Researcher: A tryptophan beside a histidine on a strand of bacterial aegerolysin marks the site for this antibody Fv.

The target is: MAYAQWAEFTINPVNCSVTLKNVVLHWGKFYIGSKDNQISPDTLEGKVIKNGESYTFGACARENASSGTEGSFDLYDGETKIGNYYWDCPWGSKTRRSTWMRGSDAYMAWPIGANLNSDALGNITFRVVYRG

The starting design is: VH: QVQLQQSGPRLVRPSQTLSLTCAISGDSITNRAVYWSWIRQSPSRGLEWLGRTLAFVPGVNDYAVSVKSRITVNPDTSRNQFTLQLNSVTPEDTALYYCAREEINPEEGGQIGFQYWGQGTLVTVSS VL: QSALTQPASVSGSPGQSITISCTGTSSDGVNIDYVNWYQQHPDKAPKVLLYEVSKRPSGVSSRFSGSKSGNTASLTISGLQAEDQADYHCSSYTRDTGVVFGGGTKLTVL

Predicted structure:
């Protein structure tokens, strides 16, 4: 398939609002909805997802590219860093990576659903809960 | 201005470990938008990329297949530097060694290449 | 043997145009769409001339241009000048690793 390397992220804030910050794309492209519907990192930067909402976006390889997709983003609540997520969904036999680095003990958050054993990382859900 | 300053020994005996250091000024080693690489150059093999680290994320390293069993690239965030260790060297490892910063396209993502290089260290492996 | 093949040498006269090729093989998984070009003068580190086949960093002369066809990327230097005498390297990515470099091309300005 033209987009065999992909990761799709769904962010679900609970008892907080979450802002995407410091969005970096090392490899591939971002998309919303269809993988043909490319968006820039700037579309994601500063996006606020309110308590009780859900926001879904993805990253995939560029068409006919042998590099896969790799990048990172931070999740913030106001000025408080909730954490950083890094992914690498490579083309070929290179190791797949899905890494969450916690920024604040006030939040329960981690990615769920990453497939480290196949071509796509798949659908990854972040339920972000402020626990006080 | 980004500058990469290399240090390390110029003569290493066969079977020993080659160790080089690259100190970074004008940027942070934890810059999430770049990779920190080691590249070597010899008359017989030209330029060879050896490996890289993304020091921002612990444990993110990639190594060339030809050296994968012998190489380690270690970031040191407290000193803003990264090192090359190449174990069990032979005369075939004699080369001019560079550290370099691998860039991404800030607007679209994707790799731009190696814009900043250290000064180079000629390492000779012989008895 | 490098997965990217360049001619060992090329030459040209001042004012002329020259082209240096960089050919990958599909069996090595080289992505010709991500070819970068470097210029290297003696005793100096390489300098990026082009990335992603044809894109030019700020400060690089428009005399340097790039193109691709099939599995071959090409660097063209127009209006050849004495200071263009240097080694030229292409690079890209392999299926299973990161970066691969071509063998290099020595350009002689006659």
């Amino acid at each position: 398939m033209a987009y065999a390397q992909w990761a799709e992220f769904t962010i679900n804030p609970v008892n907080c609002s979450v802002t995407l910050k410091n969005v970096v794309l090392h490899w591939g492209k971002f998309y919303i909805g269809s993988k043909d519907n490319q968006i820039s990192p700037d579309t994601l930067e500063g996006k606020v997802i309110k308590n009780g909402e859900s926001y879904t976006f993805g990253a995939c390889a560029r068409e006919n590219a042998s590099s896969g997709t790799e990048g990172s983003f931070d999740l913030y609540d106001g000025e408080t860093k909730i954490g950083n997520y890094y992914w690498d969904c490579p083309w070929g036999s290179k190791t797949r990576r899905s890494t969450w680095m916690r920024g604040s003990d006030a939040y329960m958050a981690w990615p769920i659903g990453a497939n480290l054993n196949s071509d796509a990382l798949g659908n990854i859900t972040f339920r972000v809960v402020y626990r006080g | 201005q980004v500058q990469l300053q290399q240090s390390g020994p110029r003569l290493v005996r066969p079977s020993q470990t080659l160790s080089l250091t690259c100190a970074i000024s004008g940027d942070s080693i934890t810059n999430r938008a770049v990779y920190w690489s080691w590249i070597r150059q010899s008359p017989s093999r030209g330029l060879e990329w050896l490996g890289r680290t993304l020091a921002f994320v612990p444990g993110v390293n990639d190594y060339a297949v030809s050296v994968k069993s012998r190489i380690t690239v270690n970031p040191d965030t407290s000193r803003n530097q990264f090192t090359l260790q190449l174990n069990s060297v032979t005369p075939e490892d004699t080369a001019l060694y560079y550290c370099a910063r691998e860039e991404i396209n800030p607007e679209e993502g994707g790799q731009i290449g190696f814009q900043y290089w250290g000064q180079g260290t000629l390492v000779t492996v012989s008895s | 043997q490098s997965a990217l093949t360049q001619p060992a040498s090329v030459s040209g006269s001042p004012g002329q145009s020259i082209t240096i090729s960089c050919t990958g093989t599909s069996s090595d998984g080289v992505n010709i769409d991500y070819v970068n070009w470097y210029q290297q003068h003696p005793d100096k580190a390489p300098k990026v001339l082009l990335y992603e086949v044809s894109k030019r960093p700020s400060g690089v002369s428009s005399r340097f241009s790039g193109s691709k066809s099939g599995n071959t990327a090409s660097l063209t230097i127009s209006g050849l000048q004495a200071e263009d005498q240097a080694d030229y390297h292409c690079s890209s990515y392999t299926r299973d690793t990161g970066v691969v470099f071509g063998g290099g091309t020595k350009l002689t300005v006659l």

How do they meet?

Modeller: Every structure and binding effect here comes from a computational model's assessment of the interface, not from measurement. Numbering is sequential along each chain. Antibody residues are labelled heavy or light, and the rest are the target's. Heavy CDR1, heavy CDR3 and the light chain surround that pair, H26 and W27, while heavy CDR2 covers Y86, R97, T99 and M101.

Researcher: What happens with heavy I104T + heavy Q115H?

Modeller: In CDR3, heavy I104 rests against H26, while heavy Q115 has no lasting contact. The pair is predicted to be helpful and enters the working design. Heavy T104 hydrogen-bonds to H26, heavy H115 stays clear, and light E52 loses its salt bridge to R62. A hydroxyl may suit the polar histidine, but neither mutation can be credited alone.

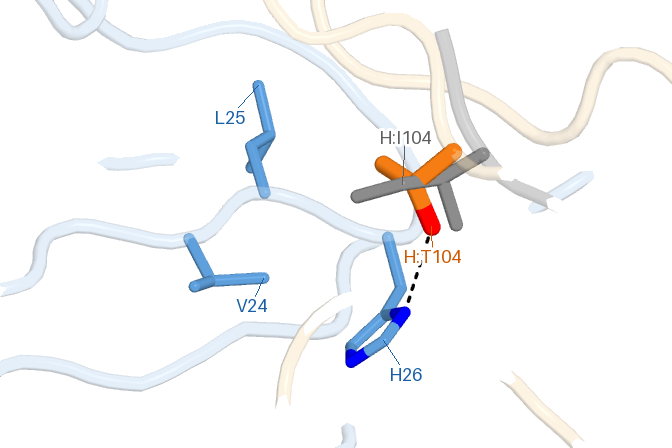
Heavy I104T beside V24, L25 and H26, with the old side chain gray, the new one orange and target residues blue. Here and below, any dashes link polar atoms that lie close in one sampled model; only those that persist from model to model count as bonds in the text.

Researcher: And heavy Y35I + light Y34T?

Modeller: Both are CDR1 tyrosines: heavy Y35 touches H26 and hydrogen-bonds to E70, and light Y34 leans on W27. This variant is predicted to be harmful and is dropped. The antibody sits differently, with heavy I35 against M108 and light T34 disengaged. Losing the rings or the E70 bond probably unsettles the original placement.

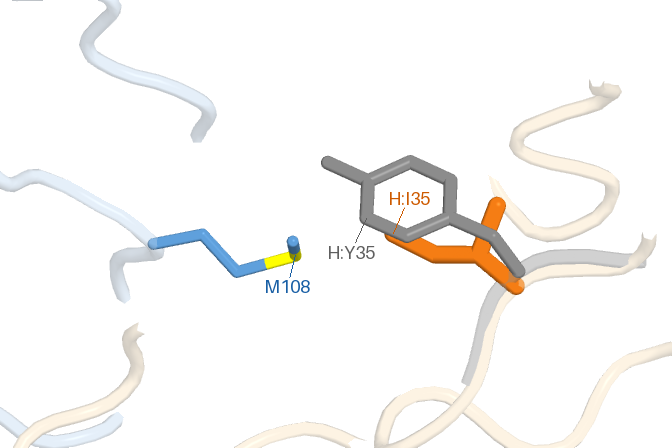
Heavy Y35I near M108, with the old binder laid onto the new pose.

Researcher: What about light I32L?

Modeller: Light I32, in CDR1, has no consistent target partner. The swap is predicted to be harmless, with no gain, so it is not kept. Leucine finds no partner either, which likely explains the indifference.

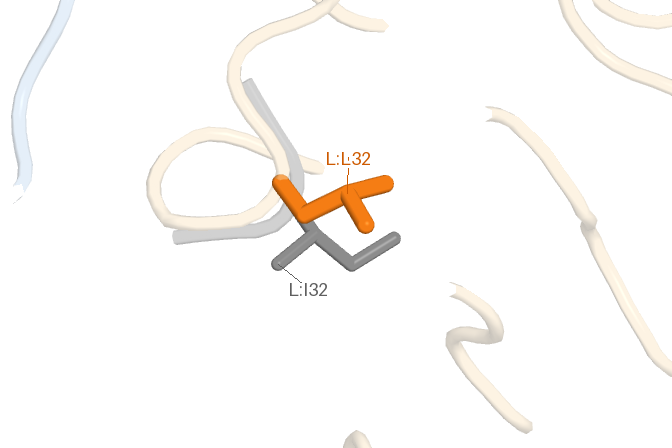
Light I32L, with no target residue close enough to draw.

Researcher: How does heavy R32K + heavy G110T fare?

Modeller: Heavy R32, in CDR1, touches N22 and V24, makes a backbone hydrogen bond to H26, and pairs with D74 near the positive K81. Heavy G110, in CDR3, bonds backbone to backbone with L25 and H26. The combination is predicted to be severely harmful and is discarded. No reliable placement emerges, so new contacts are unknown. Threonine might crowd the backbone pairing, or lysine might miss arginine's contacts.

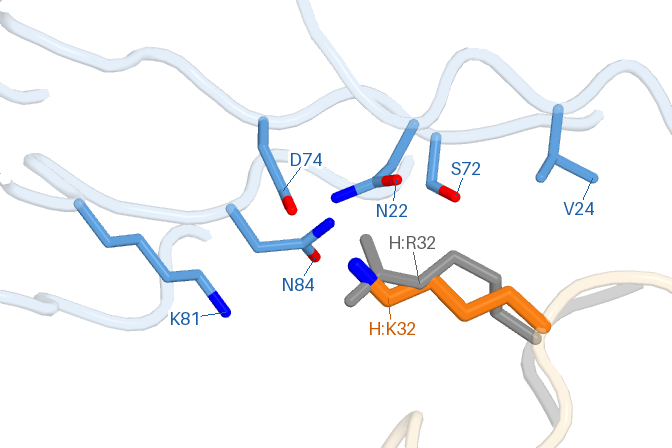
Heavy R32K laid onto the earlier design's pose, near N22, V24, D74 and K81.

Researcher: What does light R95S do?

Modeller: Light R95, in CDR3, lies against W91 and G92. Serine is predicted to be harmful, so arginine stays. The pose changes, and light S95 makes a backbone hydrogen bond to T125. Arginine's long side chain may help locate the antibody on the W91 loop.

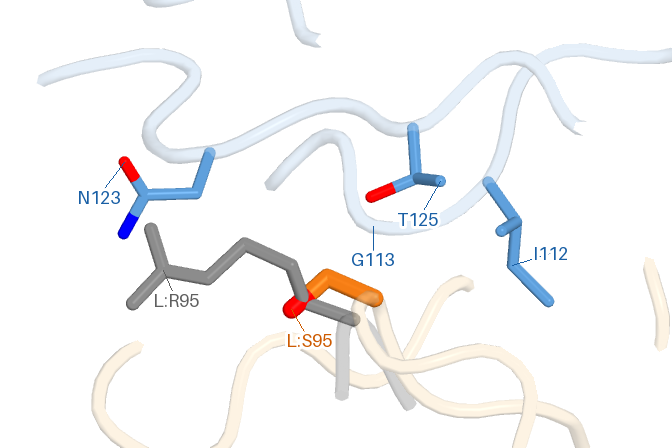
Light R95S near I112, G113, N123 and T125, with the old binder laid onto the new pose.

Researcher: And heavy E108A + light R95P?

Modeller: Heavy E108, in CDR3, has a backbone hydrogen bond to R62, and light R95 meets W91 and G92. This variant is predicted to be very harmful and is rejected. In an altered pose, heavy A108 grazes A109 and W110, and the backbone of light P95 bonds to T125. Losing the W91 contact may again matter, but the larger penalty cannot be assigned to either mutation.

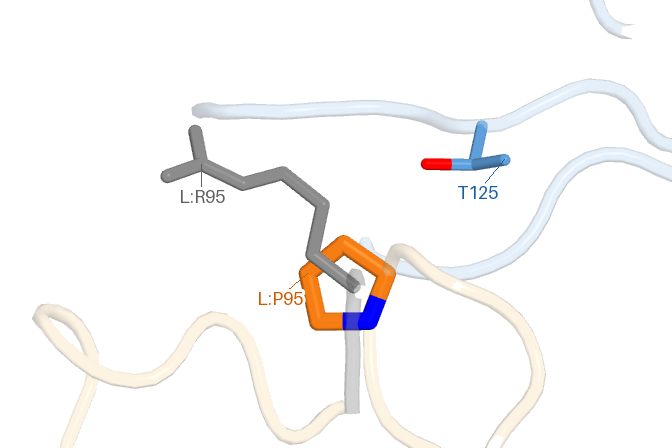
Light R95P near T125, with the old binder laid onto the new pose.

Researcher: What about heavy L54S?

Modeller: Heavy L54, in CDR2, sits against Y86. The mutation is predicted to be harmful and is left out. Serine makes no lasting contact, heavy V60 leaves Y86, and heavy F56 leaves N84 and M101. New light-chain contacts with A65 and S67 do not compensate, and light K55 nears the like-charged R62. Leucine's nonpolar bulk seems to support the surrounding patch.

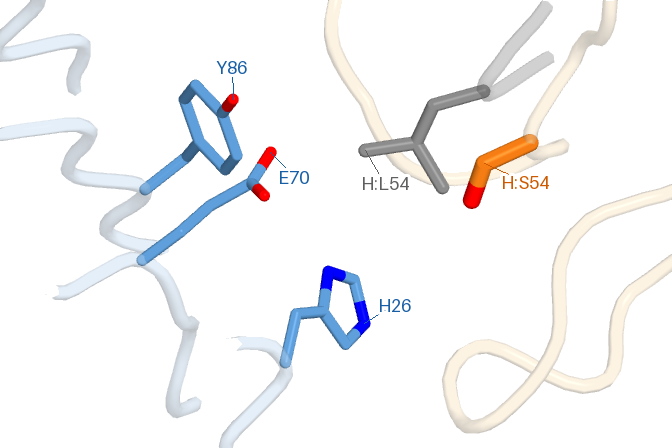
Heavy L54S with H26, E70 and Y86.

Researcher: What comes of heavy Q111R?

Modeller: Heavy Q111, in CDR3, hydrogen-bonds to H26 and lies against W27. Arginine is predicted to be helpful and joins the working design. It keeps the W27 contact and forms a salt bridge with E70, while light E52 regains R62. These charge pairs probably outweigh the lost H26 bonds and the repulsion from heavy R111 nearing K94 and light K55 nearing R62.

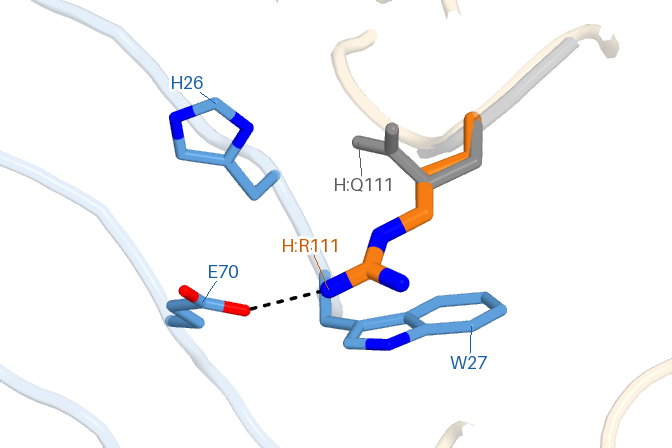
Heavy Q111R with H26, W27 and E70.

Researcher: And heavy F56Y?

Modeller: Heavy F56, in CDR2, contacts N84 and M101. Tyrosine is predicted to be neutral, and phenylalanine remains. The new ring only brushes S72, N84 and M101, but light Y34 reaches R62 and some like-charge encounters disappear, perhaps offsetting the looser fit.

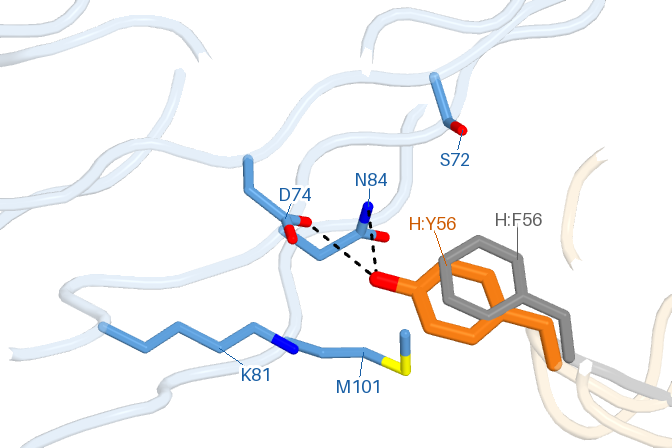
Heavy F56Y near S72, N84 and M101.

Researcher: How about heavy R32Q?

Modeller: Heavy R32 still touches N22, V24 and H26, and bridges to D74 beside K81. This mutation is predicted to be helpful and is carried forward. Glutamine keeps the backbone bond to H26 and hydrogen-bonds to D74 and N84. Heavy A33 meets V24, heavy G59 replaces heavy N61 in bonding to R97, heavy D62 loses its R97 salt bridge, and heavy T104 now simply rests on H26. The likely benefit is engaging D74 without repelling K81, a relief the earlier lysine would not offer.

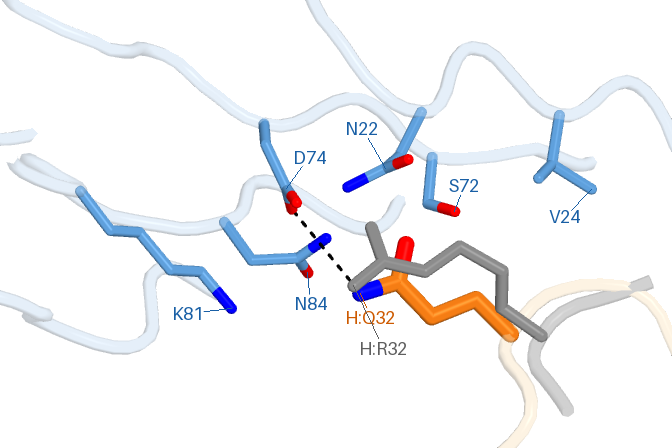
Heavy R32Q near V24, D74, K81 and N84.

Researcher: What happens with heavy G109D?

Modeller: Heavy G109, in CDR3, skims L25, P41 and R62. Aspartate is predicted to be harmful, so glycine stays. Heavy D109 contacts L25 and W27, bonds to the G28 backbone and forms a salt bridge with R62. These gains do not explain the result; burying a charge or restricting the loop may cost more.

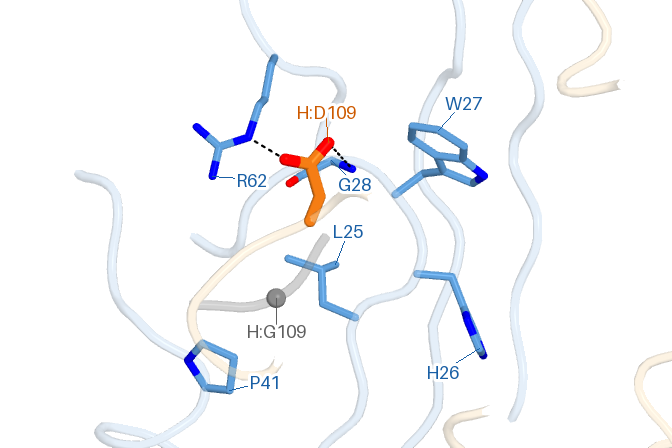
Heavy G109D among L25, W27, G28 and R62.

Researcher: And light Y34E?

Modeller: Light Y34 leans on W27. Replacing it is predicted to be harmless, though no advance, and the working design stands. Glutamate hydrogen-bonds to S66 and heavy E108 bonds to R62, while heavy T104 leaves H26 and light D96 leaves S93. The gains and losses may cancel.

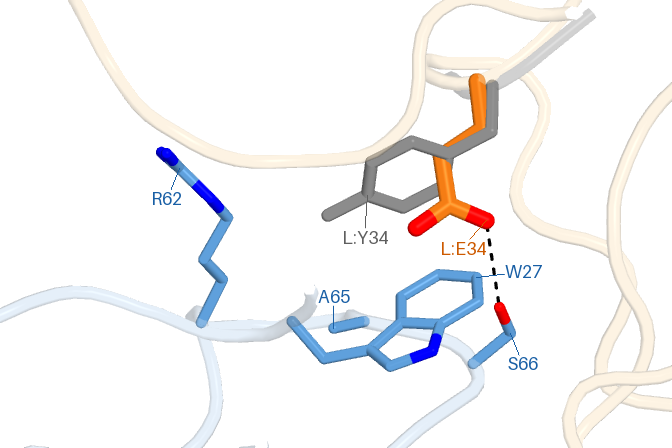
Light Y34E with W27, R62, A65 and S66.

Researcher: What does heavy E107T do?

Modeller: Heavy E107, in CDR3, only grazes S40, P41 and D42. The variant is predicted to be neutral and is not adopted. Threonine settles against D42, apparently too peripheral a contact to matter.

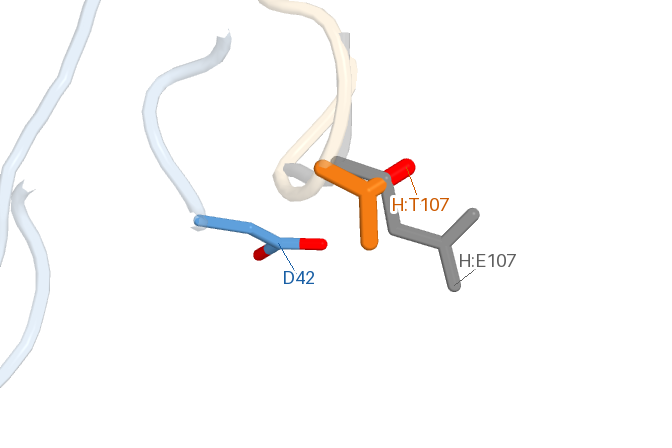
Heavy E107T beside D42.

Researcher: And heavy L54P?

Modeller: Heavy L54 still rests on Y86. Proline is predicted to be harmful and is set aside. It has no stable target contact, and heavy F56 moves from M101 to Y86. New hydrogen bonds from heavy Y35 to Y86 and heavy G109 to R62 do not make up for this. As with serine, leucine's reach seems to be missed.

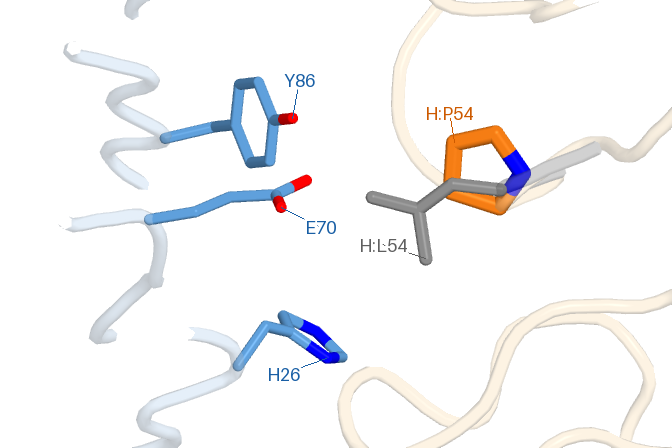
Heavy L54P with H26, E70 and Y86.

Researcher: Which design is best overall?

Modeller: The one carrying heavy R32Q + heavy I104T + heavy Q111R + heavy Q115H. Together they are predicted to be very helpful relative to the start, and the interface is confidently modelled.

Its sequence is: VH: QVQLQQSGPRLVRPSQTLSLTCAISGDSITNQAVYWSWIRQSPSRGLEWLGRTLAFVPGVNDYAVSVKSRITVNPDTSRNQFTLQLNSVTPEDTALYYCAREETNPEEGGRIGFHYWGQGTLVTVSS VL: QSALTQPASVSGSPGQSITISCTGTSSDGVNIDYVNWYQQHPDKAPKVLLYEVSKRPSGVSSRFSGSKSGNTASLTISGLQAEDQADYHCSSYTRDTGVVFGGGTKLTVL

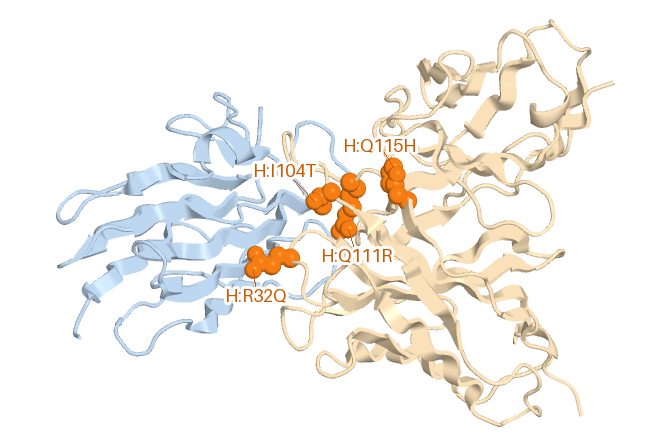
The final complex, with the target pale blue, the binder pale orange and side chains that differ from the start as orange spheres.

Researcher: What does this target want from a binder?

Modeller: The predictions favor a neutral hydrogen-bonding side chain at heavy 32, near D74 and K81, and a long positive one at heavy 111, spanning W27 and E70. They favor leucine at heavy 54 against Y86 and arginine at light 95 against W91. Threonine at heavy 104, tyrosine at heavy 35 and glycine at heavy 110 appear to suit the H26 strand, though that evidence comes from paired mutations. Light 32, light 34, heavy 56 and heavy 107 tolerate the single substitutions tried. The predictions argue against serine or proline at heavy 54, shortening light 95, and aspartate at heavy 109, even though it adds contacts.